# Reading a Mixed-Charge Groove: An Antibody Against an HTH Domain

How does an antibody grip a surface that is greasy in one patch, strongly basic beside it, and acidic a few side chains away? Greasy side chains want shape and bulk, arginines want negative partners, and an acid repels the very groups that please the arginines. This is the problem posed by the target, an HTH domain-containing protein from Bacteroidaceae.

Every structure and every outcome below is computed, not measured in a laboratory. Each mutant is compared with the running best and replaces it only if predicted binding improves; otherwise its replacements are dropped.

Target sequence: MNTLVQLHRILELHQLIRSERTGHYTDLAAKLHVSVRTISNYFDELREMGAKIGFDELHTTYYYKNGFDMVYRFEIKVSSTEDNMLREEPTRISDG

Starting antibody, heavy-chain and light-chain variable domains: VH: QVQLVQSGAEVKKPGSSVKVSCKASGGTFSNFEISWVRQAPGQGLEWMGWIGAGNGDTNYAQKFQGRVIITADESSNTAYMELNSLKSEDTAVYYCAKDEFSYDPDDPSDLALYLAIWGQGTMVTVSS VL: DIVLTQTPLSLPVSLGDQASISCRSSQSLVHSSGKSRLHWYLQKPGQSPKLLIYKASDRASGVPDRFSGSGSGTDFTLKISRVEAEDLGVYFCSQSYNPDSQTFGAGTKLELK

Computed backbone of the complex, before any changes:
Amino acid sequence: MNTLVQLHRILELHQLIRSERTGHYTDLAAKLHVSVRTISNYFDELREMGAKIGFDELHTTYYYKNGFDMVYRFEIKVSSTEDNMLREEPTRISDG
Amino acid sequence: QVQLVQSGAEVKKPGSSVKVSCKASGGTFSNFEISWVRQAPGQGLEWMGWIGAGNGDTNYAQKFQGRVIITADESSNTAYMELNSLKSEDTAVYYCAKDEFSYDPDDPSDLALYLAIWGQGTMVTVSS
Amino acid sequence: DIVLTQTPLSLPVSLGDQASISCRSSQSLVHSSGKSRLHWYLQKPGQSPKLLIYKASDRASGVPDRFSGSGSGTDFTLKISRVEAEDLGVYFCSQSYNPDSQTFGAGTKLELK
């Protein structure tokens, strides 16, 4: 499976959990158009990143028990073949 | 009462291919995830790969990558496993099994997979 | 690949005995806050495997309470409190810590003395 597709899907799952609009894990599979196995794998990955995930039975949703948030920053730069002699590296990778 | 019924025994020559079928009844096939597992005579069980019957998602164990093709046909509620370039070491009983997921009430995001329902097995013999 | 080592490979018993089968994993089978993803199957002579225990200790539907599983992490045990004739066969442990790289133990044959 394409790595960018996987990243997009896990970020979408993250947003659903963060906004508390997931439903049951079978509803998640349907929403993301993936198998339950894939939802299981995504939950495992989120927990390995430090998420603590609960389930609210009254509102039928997963939610984060901790302050887990995925902060993602993406920068695309096309370098010139001309030597930019006075330029430093334009960005640092921020602490996540 | 999901049931999995497999095709009959096969005798094959080295270098040929085999395609084993696994017909499901009961439940909603498009929601099934089907694994394939084999057992050589006197040996243990080897997981080969899986397929999502409704979406076609699949992955294979590294040992079988490049030789195995797992497919599903929703119109007939049937999964297939094709193993190519057969060798005598491929002589085994081949099983299909339906994956099931359970969760932990103490951690509802922990969805554990196990092989819940097994077909009866298909003996494939590879001999010259 | 996660290696599962079962001991013993053969376990002779008399009917009514207690039996104990061990499964050791080459790495922990516990995800960060969950239970161990280790399962037990019984393969009776001439039959396909059947699930007995999932997540180390949970009995599958219809499995008698004389079967119990215990352990966590890397060391797991299946116990049969009173062996009956229908319990004879080969017991396999299995892990699904990585669902796309599942593995099985070599099996323990429970047989009459």
């Amino acid at each position: 499976m394409n790595t960018l597709v996987q990243l997009h899907r896990i970020l979408e799952l993250h947003q659903l959990i963060r906004s508390e609009r997931t439903g049951h894990y079978t509803d998640l599979a349907a929403k993301l158009h993936v198998s339950v196995r894939t939802i299981s794998n995504y939950f495992d990955e989120l927990r390995e990143m430090g998420a603590k995930i609960g389930f609210d039975e009254l509102h039928t949703t997963y939610y984060y028990k901790n302050g887990f948030d995925m902060v993602y920053r993406f920068e695309i730069k096309v370098s010139s073949t001309e030597d930019n002699m006075l330029r430093e590296e334009p960005t640092r990778i921020s602490d996540g | 009462q999901v049931q999995l019924v497999q095709s009959g025994a096969e005798v094959k020559k080295p270098g040929s291919s085999v395609k084993v079928s696994c017909k499901a009844s009961g439940g909603t096939f498009s929601n099934f995830e089907i694994s394939w597992v084999r057992q050589a005579p006197g040996q243990g069980l080897e997981w080969m790969g899986w397929i999502g019957a409704g979406n076609g998602d699949t992955n294979y164990a590294q040992k079988f990558q490049g030789r195995v093709i797992i497919t599903a046909d929703e119109s007939s509620n049937t999964a297939y496993m094709e193993l190519n370039s057969l060798k005598s070491e491929d002589t085994a009983v081949y099983y299909c099994a339906k994956d099931e997921f359970s969760y932990d009430p103490d951690d509802p995001s922990d969805l554990a997979l196990y092989l819940a329902i097994w077909g009866q097995g298909t003996m494939v013999t590879v001999s010259s | 690949d996660i290696v599962l080592t079962q001991t013993p490979l053969s376990l002779p018993v008399s009917l009514g005995d207690q039996a104990s089968i061990s499964c050791r994993s080459s790495q922990s089978l516990v995800h960060s806050s969950g239970k161990s993803r280790l399962h037990w199957y019984l393969q009776k002579p001439g039959q396909s495997p059947k699930l007995l225990i999932y997540k180390a200790s949970d009995r599958a539907s219809g499995v008698p309470d004389r079967f119990s599983g215990s352990g966590s992490g890397t060391d797991f045990t299946l116990k049969i409190s009173r062996v009956e004739a229908e319990d004879l066969g080969v017991y396999f442990c299995s892990q699904s810590y990585n669902p796309d790289s599942q593995t099985f133990g070599a099996g323990t044959k429970l047989e009459l003395k």

Residues are numbered sequentially along each chain. In the starting model, heavy-chain Glu33, heavy-chain Asp99 and light-chain Asp100 pair with target Arg37, while heavy-chain Asp107 pairs with target Arg47. Heavy-chain Pro108, Ser109 and Leu111, in CDR-H3, cover the greasy patch of target Tyr25, Phe43, Ile53 and Phe55.

## 1. Light-chain Arg37Ser/Gln102Arg

Light-chain Arg37, in CDR-L1, forms a salt bridge with target Asp44 but sits near target Arg47, a like charge. Light-chain Gln102, in CDR-L3, only grazes target Arg37. Does exchanging one arginine for another pay?

Predicted binding is greatly reduced. Neither new side chain is placed reliably. Serine cannot replace the charge facing Asp44, and a new arginine near Arg37 probably adds repulsion; the two effects are not separated.

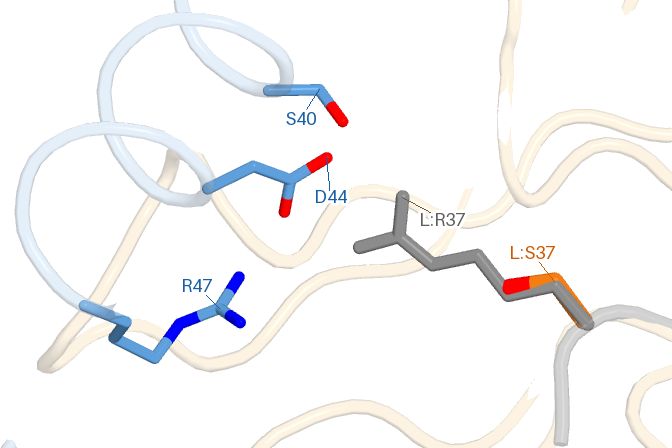
Light-chain Arg37Ser near target Ser40, Asp44 and Arg47, with the old side chain gray, the new one orange and the target's residues blue. Only one of the repeated predictions is pictured each time, with dashes for its possible hydrogen bonds; a bond that most other predictions lack is treated as absent in the text.

## 2. Heavy-chain Ser109Asp/Asp110Ser

Heavy-chain Ser109 packs on target Phe43 and Ile53 and hydrogen-bonds to target Arg47 through both backbone and side chain. Its neighbor Asp110 lies near target Asp44, a like charge. What if the acid moves one position back?

The calculation disfavors the mutant. Asp109 gains a salt bridge with Arg47 but now sits near Asp44 itself, and its packing on Phe43 and Ile53 is gone. Ser110 merely brushes target Tyr25, and the whole pose shifts. A charge in a partly greasy spot is a plausible cost.

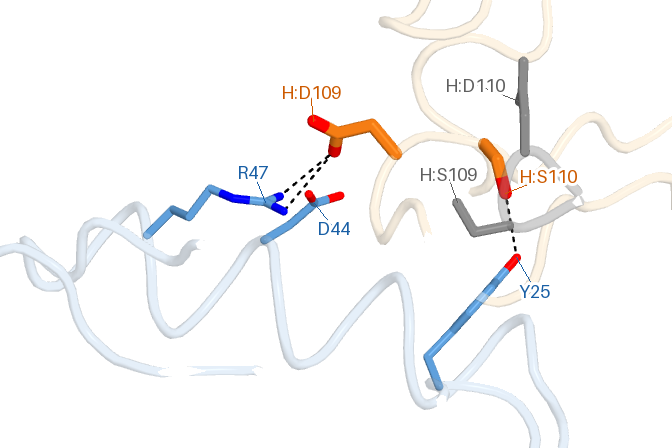
Heavy-chain Ser109Asp and Asp110Ser near target Tyr25, Asp44 and Arg47.

## 3. Heavy-chain Ser109Asp/light-chain Ser96Lys

Ser109Asp returns, this time with heavy-chain Asp110 intact. Its partner is in CDR-L3, where light-chain Ser96 has no steady target contact. Can a lysine there find a use?

This mutant is predicted to be very harmful. Neither replacement has a dependable position, so the contacts cannot divide the blame. Lysine does add positive charge to a binder facing a basic patch, which may contribute.

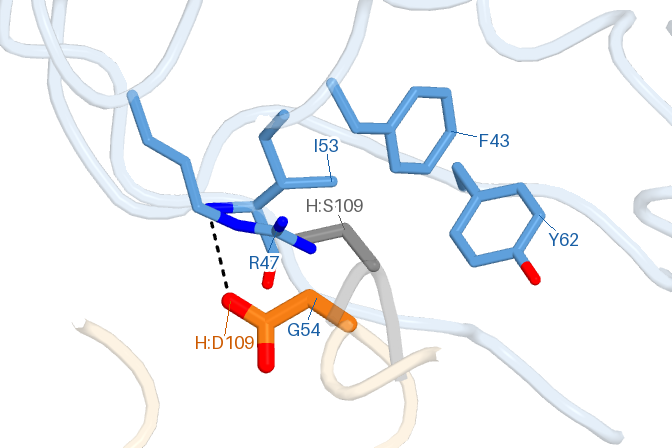
Heavy-chain Ser109Asp near target Phe43, Arg47, Ile53, Gly54 and Tyr62.

## 4. Heavy-chain Pro108Asn/Ser109Arg

Heavy-chain Pro108 packs on target Phe55, and its backbone hydrogen-bonds to target Tyr62. Ser109 holds the contacts already described. Would two larger polar side chains serve this stretch better?

Predicted binding is reduced, and the model places neither residue with confidence. A likely factor is Arg109, which brings positive charge toward target Arg47; the share due to Asn108 is unknown.

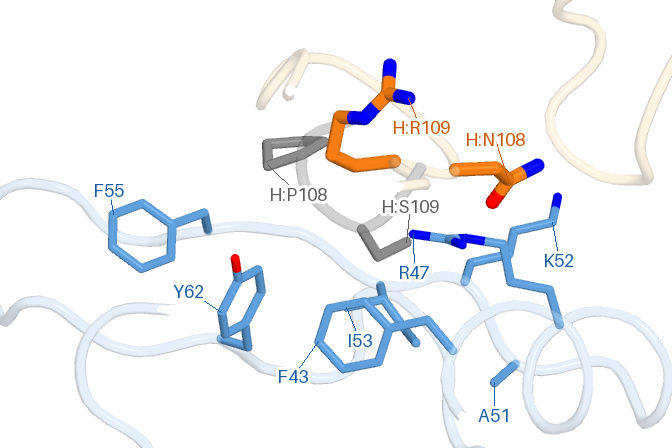
Heavy-chain Pro108Asn and Ser109Arg near target Phe43, Arg47, Ala51, Lys52, Ile53, Phe55 and Tyr62.

## 5. Heavy-chain Phe101Leu/light-chain Ser32Pro

Heavy-chain Phe101, in CDR-H3, packs on target Val36 and Arg37. Light-chain Ser32, in CDR-L1, lightly touches target Arg47. Is any greasy side chain good enough at 101?

The calculation disfavors this pair, though neither new residue is confidently posed. Leucine stays greasy but loses the aromatic ring, which may matter beside an arginine; proline also removes serine's hydroxyl.

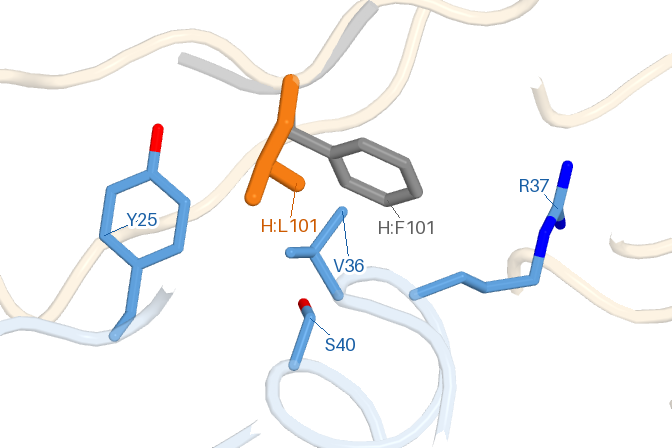
Heavy-chain Phe101Leu near target Tyr25, Val36, Arg37 and Ser40.

## 6. Heavy-chain Asn55Thr/light-chain His31Tyr

Heavy-chain Asn55, in CDR-H2, skims target Val34 and Ser35. Light-chain His31 packs on target Asp44. Do a threonine and a tyrosine improve on them?

Predicted binding is essentially unchanged, so the running best stays. Thr55 packs on Val34, and Tyr31 keeps the packing on Asp44 while adding a hydrogen bond to it. The salt bridge between heavy-chain Asp107 and target Arg47 disappears, perhaps offsetting these gains.

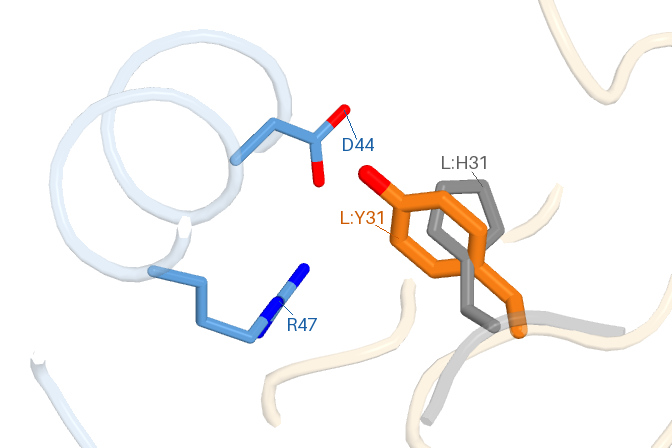
Light-chain His31Tyr near target Asp44 and Arg47.

## 7. Heavy-chain Phe101Lys/Leu111Arg

Phe101 still packs on target Val36 and Arg37. Heavy-chain Leu111 packs on target Tyr25, Ser40 and Phe43, with a backbone hydrogen bond to Ser40. Can positive charges stand in for these greasy side chains?

The mutant is predicted to be very harmful, and neither residue settles into a trustworthy pose. The probable reason is polarity: both replacements put charge where greasy contacts were, and Lys101 also faces Arg37.

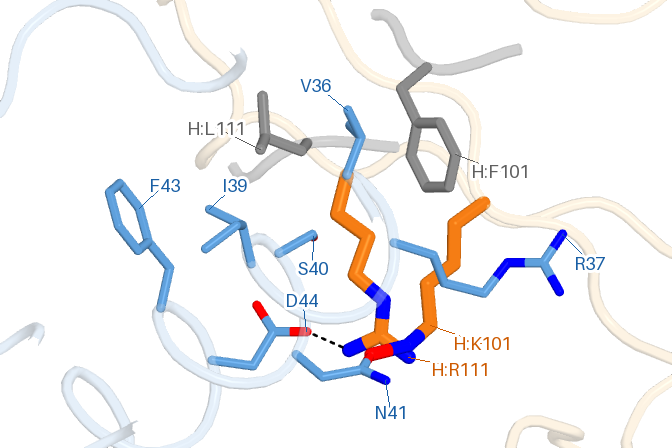
Heavy-chain Phe101Lys and Leu111Arg near target Val36, Arg37, Ile39, Ser40, Asn41, Phe43 and Asp44.

## 8. Heavy-chain Glu33Val/Ser109Gly

Heavy-chain Glu33, in CDR-H1, forms a salt bridge with target Arg37 and hydrogen-bonds to the backbone of target Val36 and Arg37. Ser109 is the small residue between Phe43, Ile53 and Arg47. How much do their side chains contribute?

Predicted binding is reduced. Val33 still packs on Arg37 but cannot offer a negative charge. Gly109 keeps only the backbone hydrogen bond to Arg47. Both losses are plausible causes.

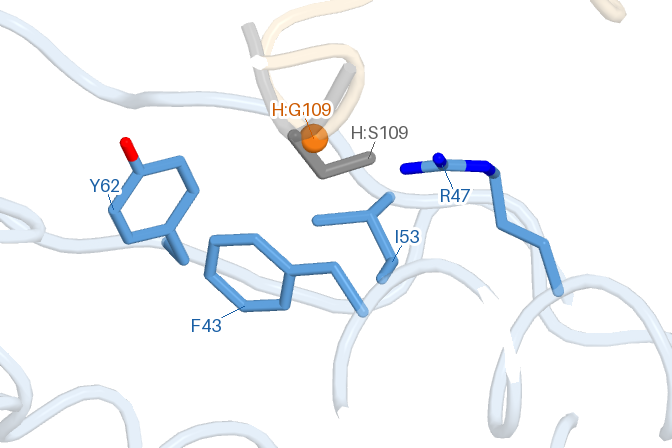
Heavy-chain Ser109Gly near target Phe43, Arg47, Ile53 and Tyr62.

## 9. Heavy-chain Asp107Arg/Ser109Asn

Heavy-chain Asp107 makes a salt bridge with target Arg47, which Ser109 also contacts. What happens when the acid becomes a base and the serine becomes a longer amide?

The calculation disfavors the result. Asn109 packs on Phe43, Arg47, Ile53 and Tyr62 and retains the backbone hydrogen bond, yet Arg107 has no steady contact. Charge reversal opposite Arg47 is the likelier problem, though the pair was not split.

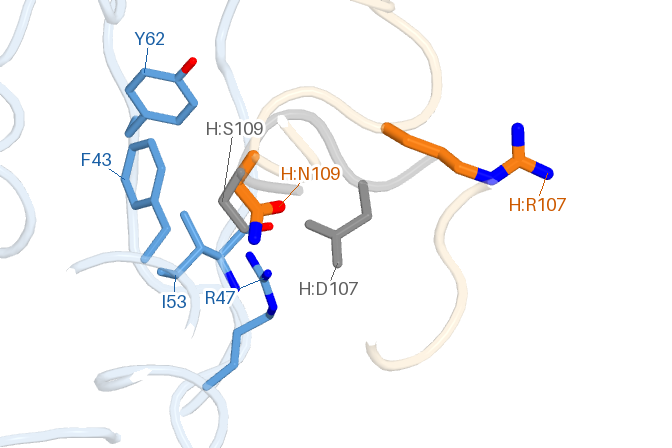
Heavy-chain Asp107Arg and Ser109Asn near target Phe43, Arg47, Ile53 and Tyr62.

## 10. Heavy-chain Asp57Leu/Asp106Tyr

Heavy-chain Asp57, in CDR-H2, lightly touches target Ser35 and Thr38; heavy-chain Asp106, in CDR-H3, does the same to target Lys65. Are such peripheral acids expendable?

Apparently not together: predicted binding is greatly reduced. Neither new side chain is reliably placed, so contacts offer no explanation. Losing two negative charges against a largely basic surface is one possibility.

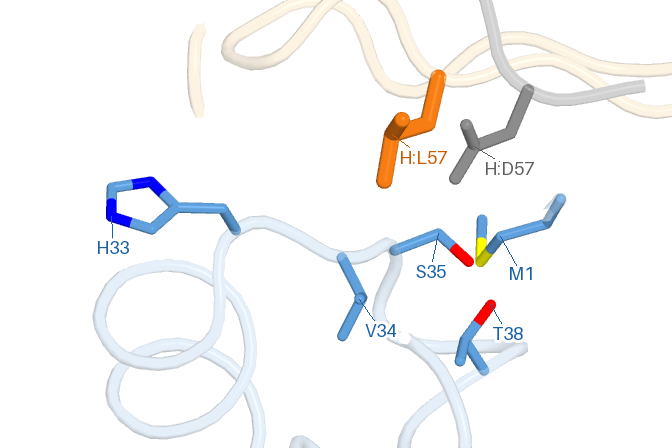
Heavy-chain Asp57Leu near target Met1, His33, Val34, Ser35 and Thr38.

## 11. Heavy-chain Ser109Phe/Asp110Asn

Ser109 touches greasy Phe43 and Ile53 as well as Arg47, and Asp110 lies near like-charged Asp44. Would a large aromatic ring and a neutral neighbor suit the site?

The mutant is predicted to be harmful. Phe109 does pack on Phe43, Arg47 and Ile53, but Ser109's hydrogen bonds vanish, and Pro108 gives up its contact with Phe55. The extra bulk probably disturbs the loop; Asn110 finds no steady partner.

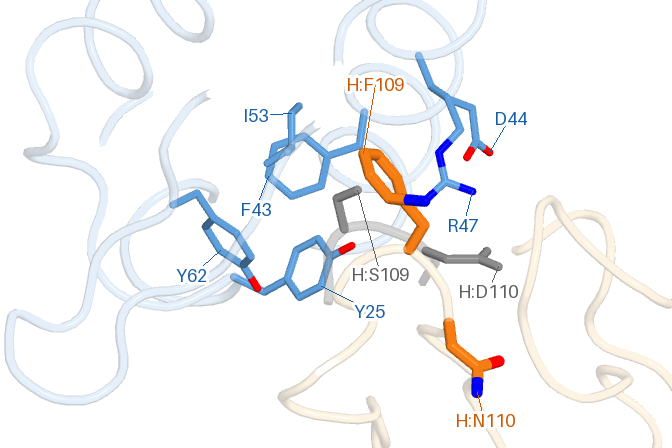
Heavy-chain Ser109Phe and Asp110Asn near target Tyr25, Phe43, Asp44, Arg47, Ile53 and Tyr62.

## 12. Heavy-chain Glu33Gln/light-chain Ser32Phe

Glu33 pairs with target Arg37, and light-chain Ser32 grazes target Arg47. Does an amide of nearly the same size do glutamate's job?

Predicted binding falls heavily, with no dependable placement for either replacement. Glutamine can hydrogen-bond but lacks the charge for a salt bridge, a likely part of the loss. The bulky Phe32 may also contribute.

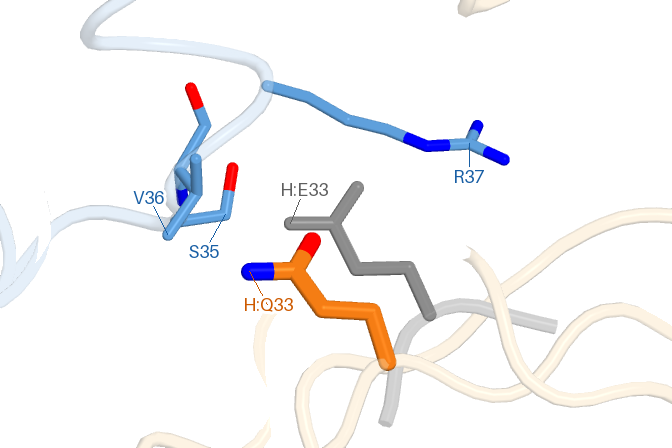
Heavy-chain Glu33Gln near target Ser35, Val36 and Arg37.

## 13. Heavy-chain Asp99Gln/Leu111Val

Heavy-chain Asp99 forms another salt bridge with target Arg37, while Leu111 fills the patch around Tyr25, Ser40 and Phe43. Can both tolerate a modest change?

The calculation disfavors it, and the new poses are uncertain. Gln99 removes a negative charge and Val111 is smaller than leucine; either could weaken the fit.

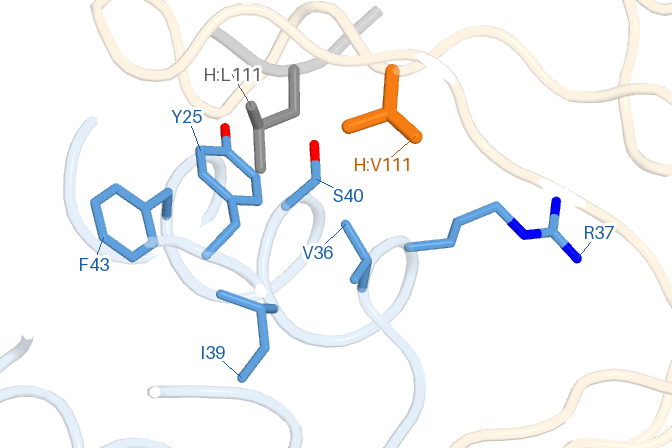
Heavy-chain Leu111Val near target Tyr25, Val36, Arg37, Ile39, Ser40 and Phe43.

## 14. Heavy-chain Gly54Gln/Pro108Tyr

Heavy-chain Gly54, in CDR-H2, has no steady target contact. Pro108 packs on target Phe55 and hydrogen-bonds to Tyr62 through its backbone. Can longer side chains reach more of the target?

Predicted binding is improved, and both replacements enter the running best. Gln54 hydrogen-bonds to the backbone of target Val34 and packs on Val34 and Ser35. Tyr108 packs on Phe55 and Tyr62, keeping the backbone hydrogen bond. Added reach is the likely benefit, even though the salt bridges of heavy-chain Asp107 and light-chain Arg37 are lost.

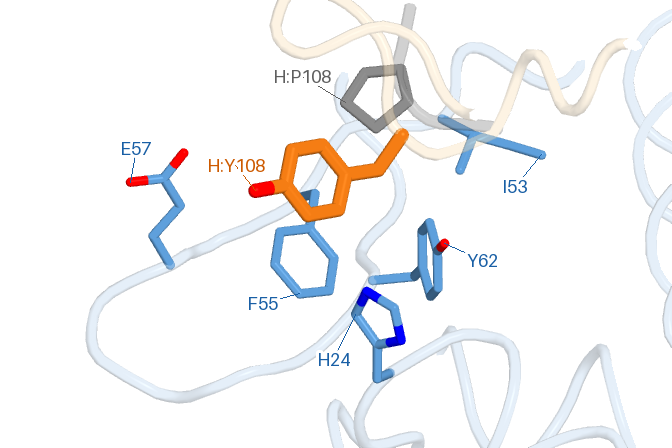
Heavy-chain Pro108Tyr near target His24, Ile53, Phe55, Glu57 and Tyr62.

## 15. Heavy-chain Tyr103Phe/Tyr108Pro

Heavy-chain Tyr103 now packs on target Tyr25, and Tyr108 on Phe55 and Tyr62. Does the patch need the hydroxyl of the first, or the ring of the second?

The calculation favors the mutant, and it becomes the running best, with Gln54 retained. Phe103 packs on both Tyr25 and Phe55; Pro108 packs on Gly54, Phe55 and Tyr62 and keeps its backbone hydrogen bond. A less polar ring at 103 plausibly suits this greasy area, but the pair shares the credit.

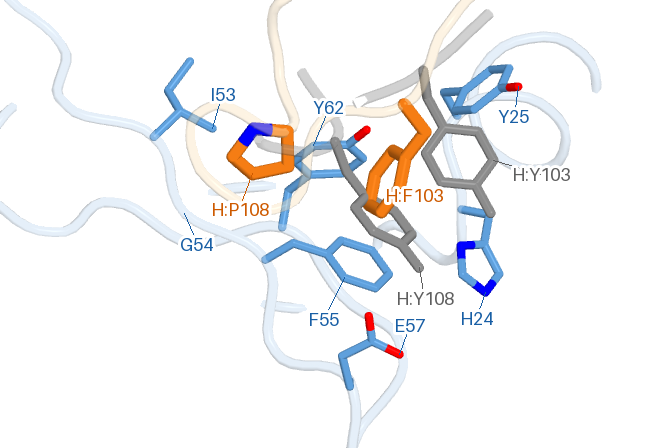
Heavy-chain Tyr103Phe and Tyr108Pro near target His24, Tyr25, Ile53, Gly54, Phe55, Glu57 and Tyr62.

## 16. Heavy-chain Asp110Lys/Leu113Val

In the running best, heavy-chain Asp110 lightly touches target Arg47, and heavy-chain Leu113 packs on target Arg37. Would a lysine and a smaller greasy residue do as well?

Predicted binding is greatly reduced, with neither side chain confidently positioned. Lys110 probably introduces repulsion near Arg47; the effect of trimming Leu113 remains unresolved.

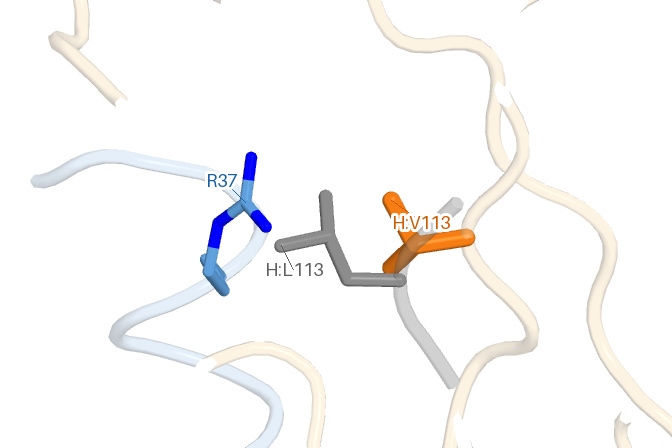
Heavy-chain Leu113Val near target Arg37.

## 17. Light-chain Ser96Lys/Asn98Met

Neither light-chain Ser96 nor Asn98, both in CDR-L3, has a steady target contact. Are these idle positions free to change?

The mutant is predicted to be very harmful. Lys96 now lies near target Arg37, a like charge and a likely cause. Met98 still touches nothing steadily, while heavy-chain Pro108 loses its packing on Gly54 and Tyr62.

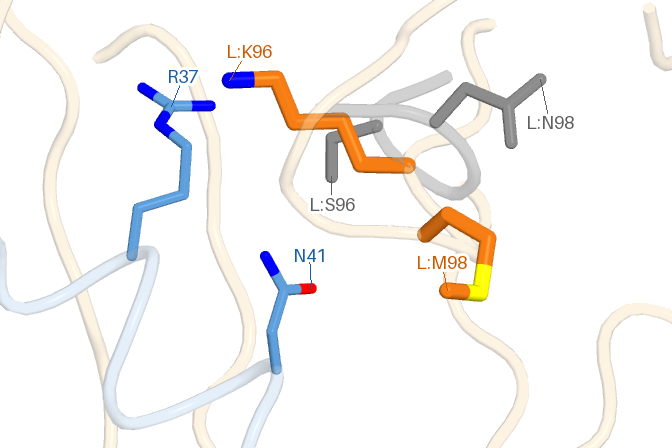
Light-chain Ser96Lys and Asn98Met near target Arg37 and Asn41.

## 18. Heavy-chain Glu33Gly/Leu111Ile

Glu33 holds target Arg37 and the backbone of Val36 and Arg37, and also packs on Ser35. Leu111 covers Tyr25, Ser40 and Phe43. What if one side chain vanishes and the other only changes shape?

Predicted binding drops sharply. Ile111 keeps all of leucine's listed partners, whereas Gly33 barely meets Ser35. The lost charge at 33 is therefore the more likely cause, though not a proven one.

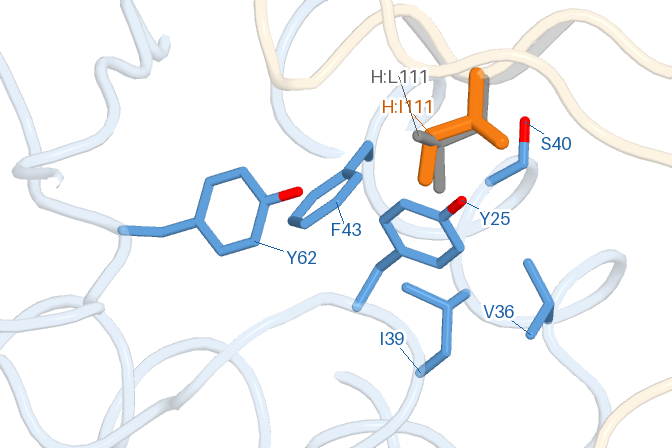
Heavy-chain Leu111Ile near target Tyr25, Val36, Ile39, Ser40, Phe43 and Tyr62.

## What this target wants from a binder

The overall best is the mutant from section 15. It differs from the start by heavy-chain Gly54Gln and Tyr103Phe, and its predicted binding is far better than the start's, with a moderately confident interface.

Final antibody, heavy-chain and light-chain variable domains: VH: QVQLVQSGAEVKKPGSSVKVSCKASGGTFSNFEISWVRQAPGQGLEWMGWIGAQNGDTNYAQKFQGRVIITADESSNTAYMELNSLKSEDTAVYYCAKDEFSFDPDDPSDLALYLAIWGQGTMVTVSS VL: DIVLTQTPLSLPVSLGDQASISCRSSQSLVHSSGKSRLHWYLQKPGQSPKLLIYKASDRASGVPDRFSGSGSGTDFTLKISRVEAEDLGVYFCSQSYNPDSQTFGAGTKLELK

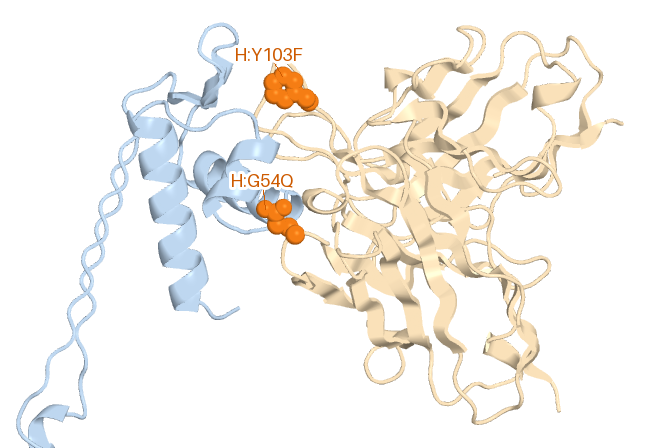
The whole final complex, with the target pale blue, the binder pale orange and the side chains that differ from the start shown as orange spheres.

The predictions favor negative charge around target Arg37. Heavy-chain Glu33 is the best-supported case: valine, glutamine and glycine all accompany losses. Heavy-chain Asp99 and light-chain Asp100 play similar parts, though Asp99 was changed only once, in a pair, and Asp100 never.

They also favor greasy residues in CDR-H3: an aromatic at 101, leucine at 111, and phenylalanine at 103 against target Tyr25 and Phe55. Proline at 108 suits Phe55 and Tyr62; tyrosine also appears in an improved mutant, so that position is not strict. Small, polar Ser109 is worth keeping, since aspartate, arginine, glycine, asparagine and phenylalanine all come with reduced predicted binding, always alongside another replacement.

What to avoid, on these predictions, is new positive charge facing Arg37 or Arg47, and charge in place of CDR-H3's greasy contacts. More contacts alone are no guarantee: Asn109 and Phe109 pack well in mutants that still lose. Because replacements came in pairs, most of these lessons remain likely rather than proven.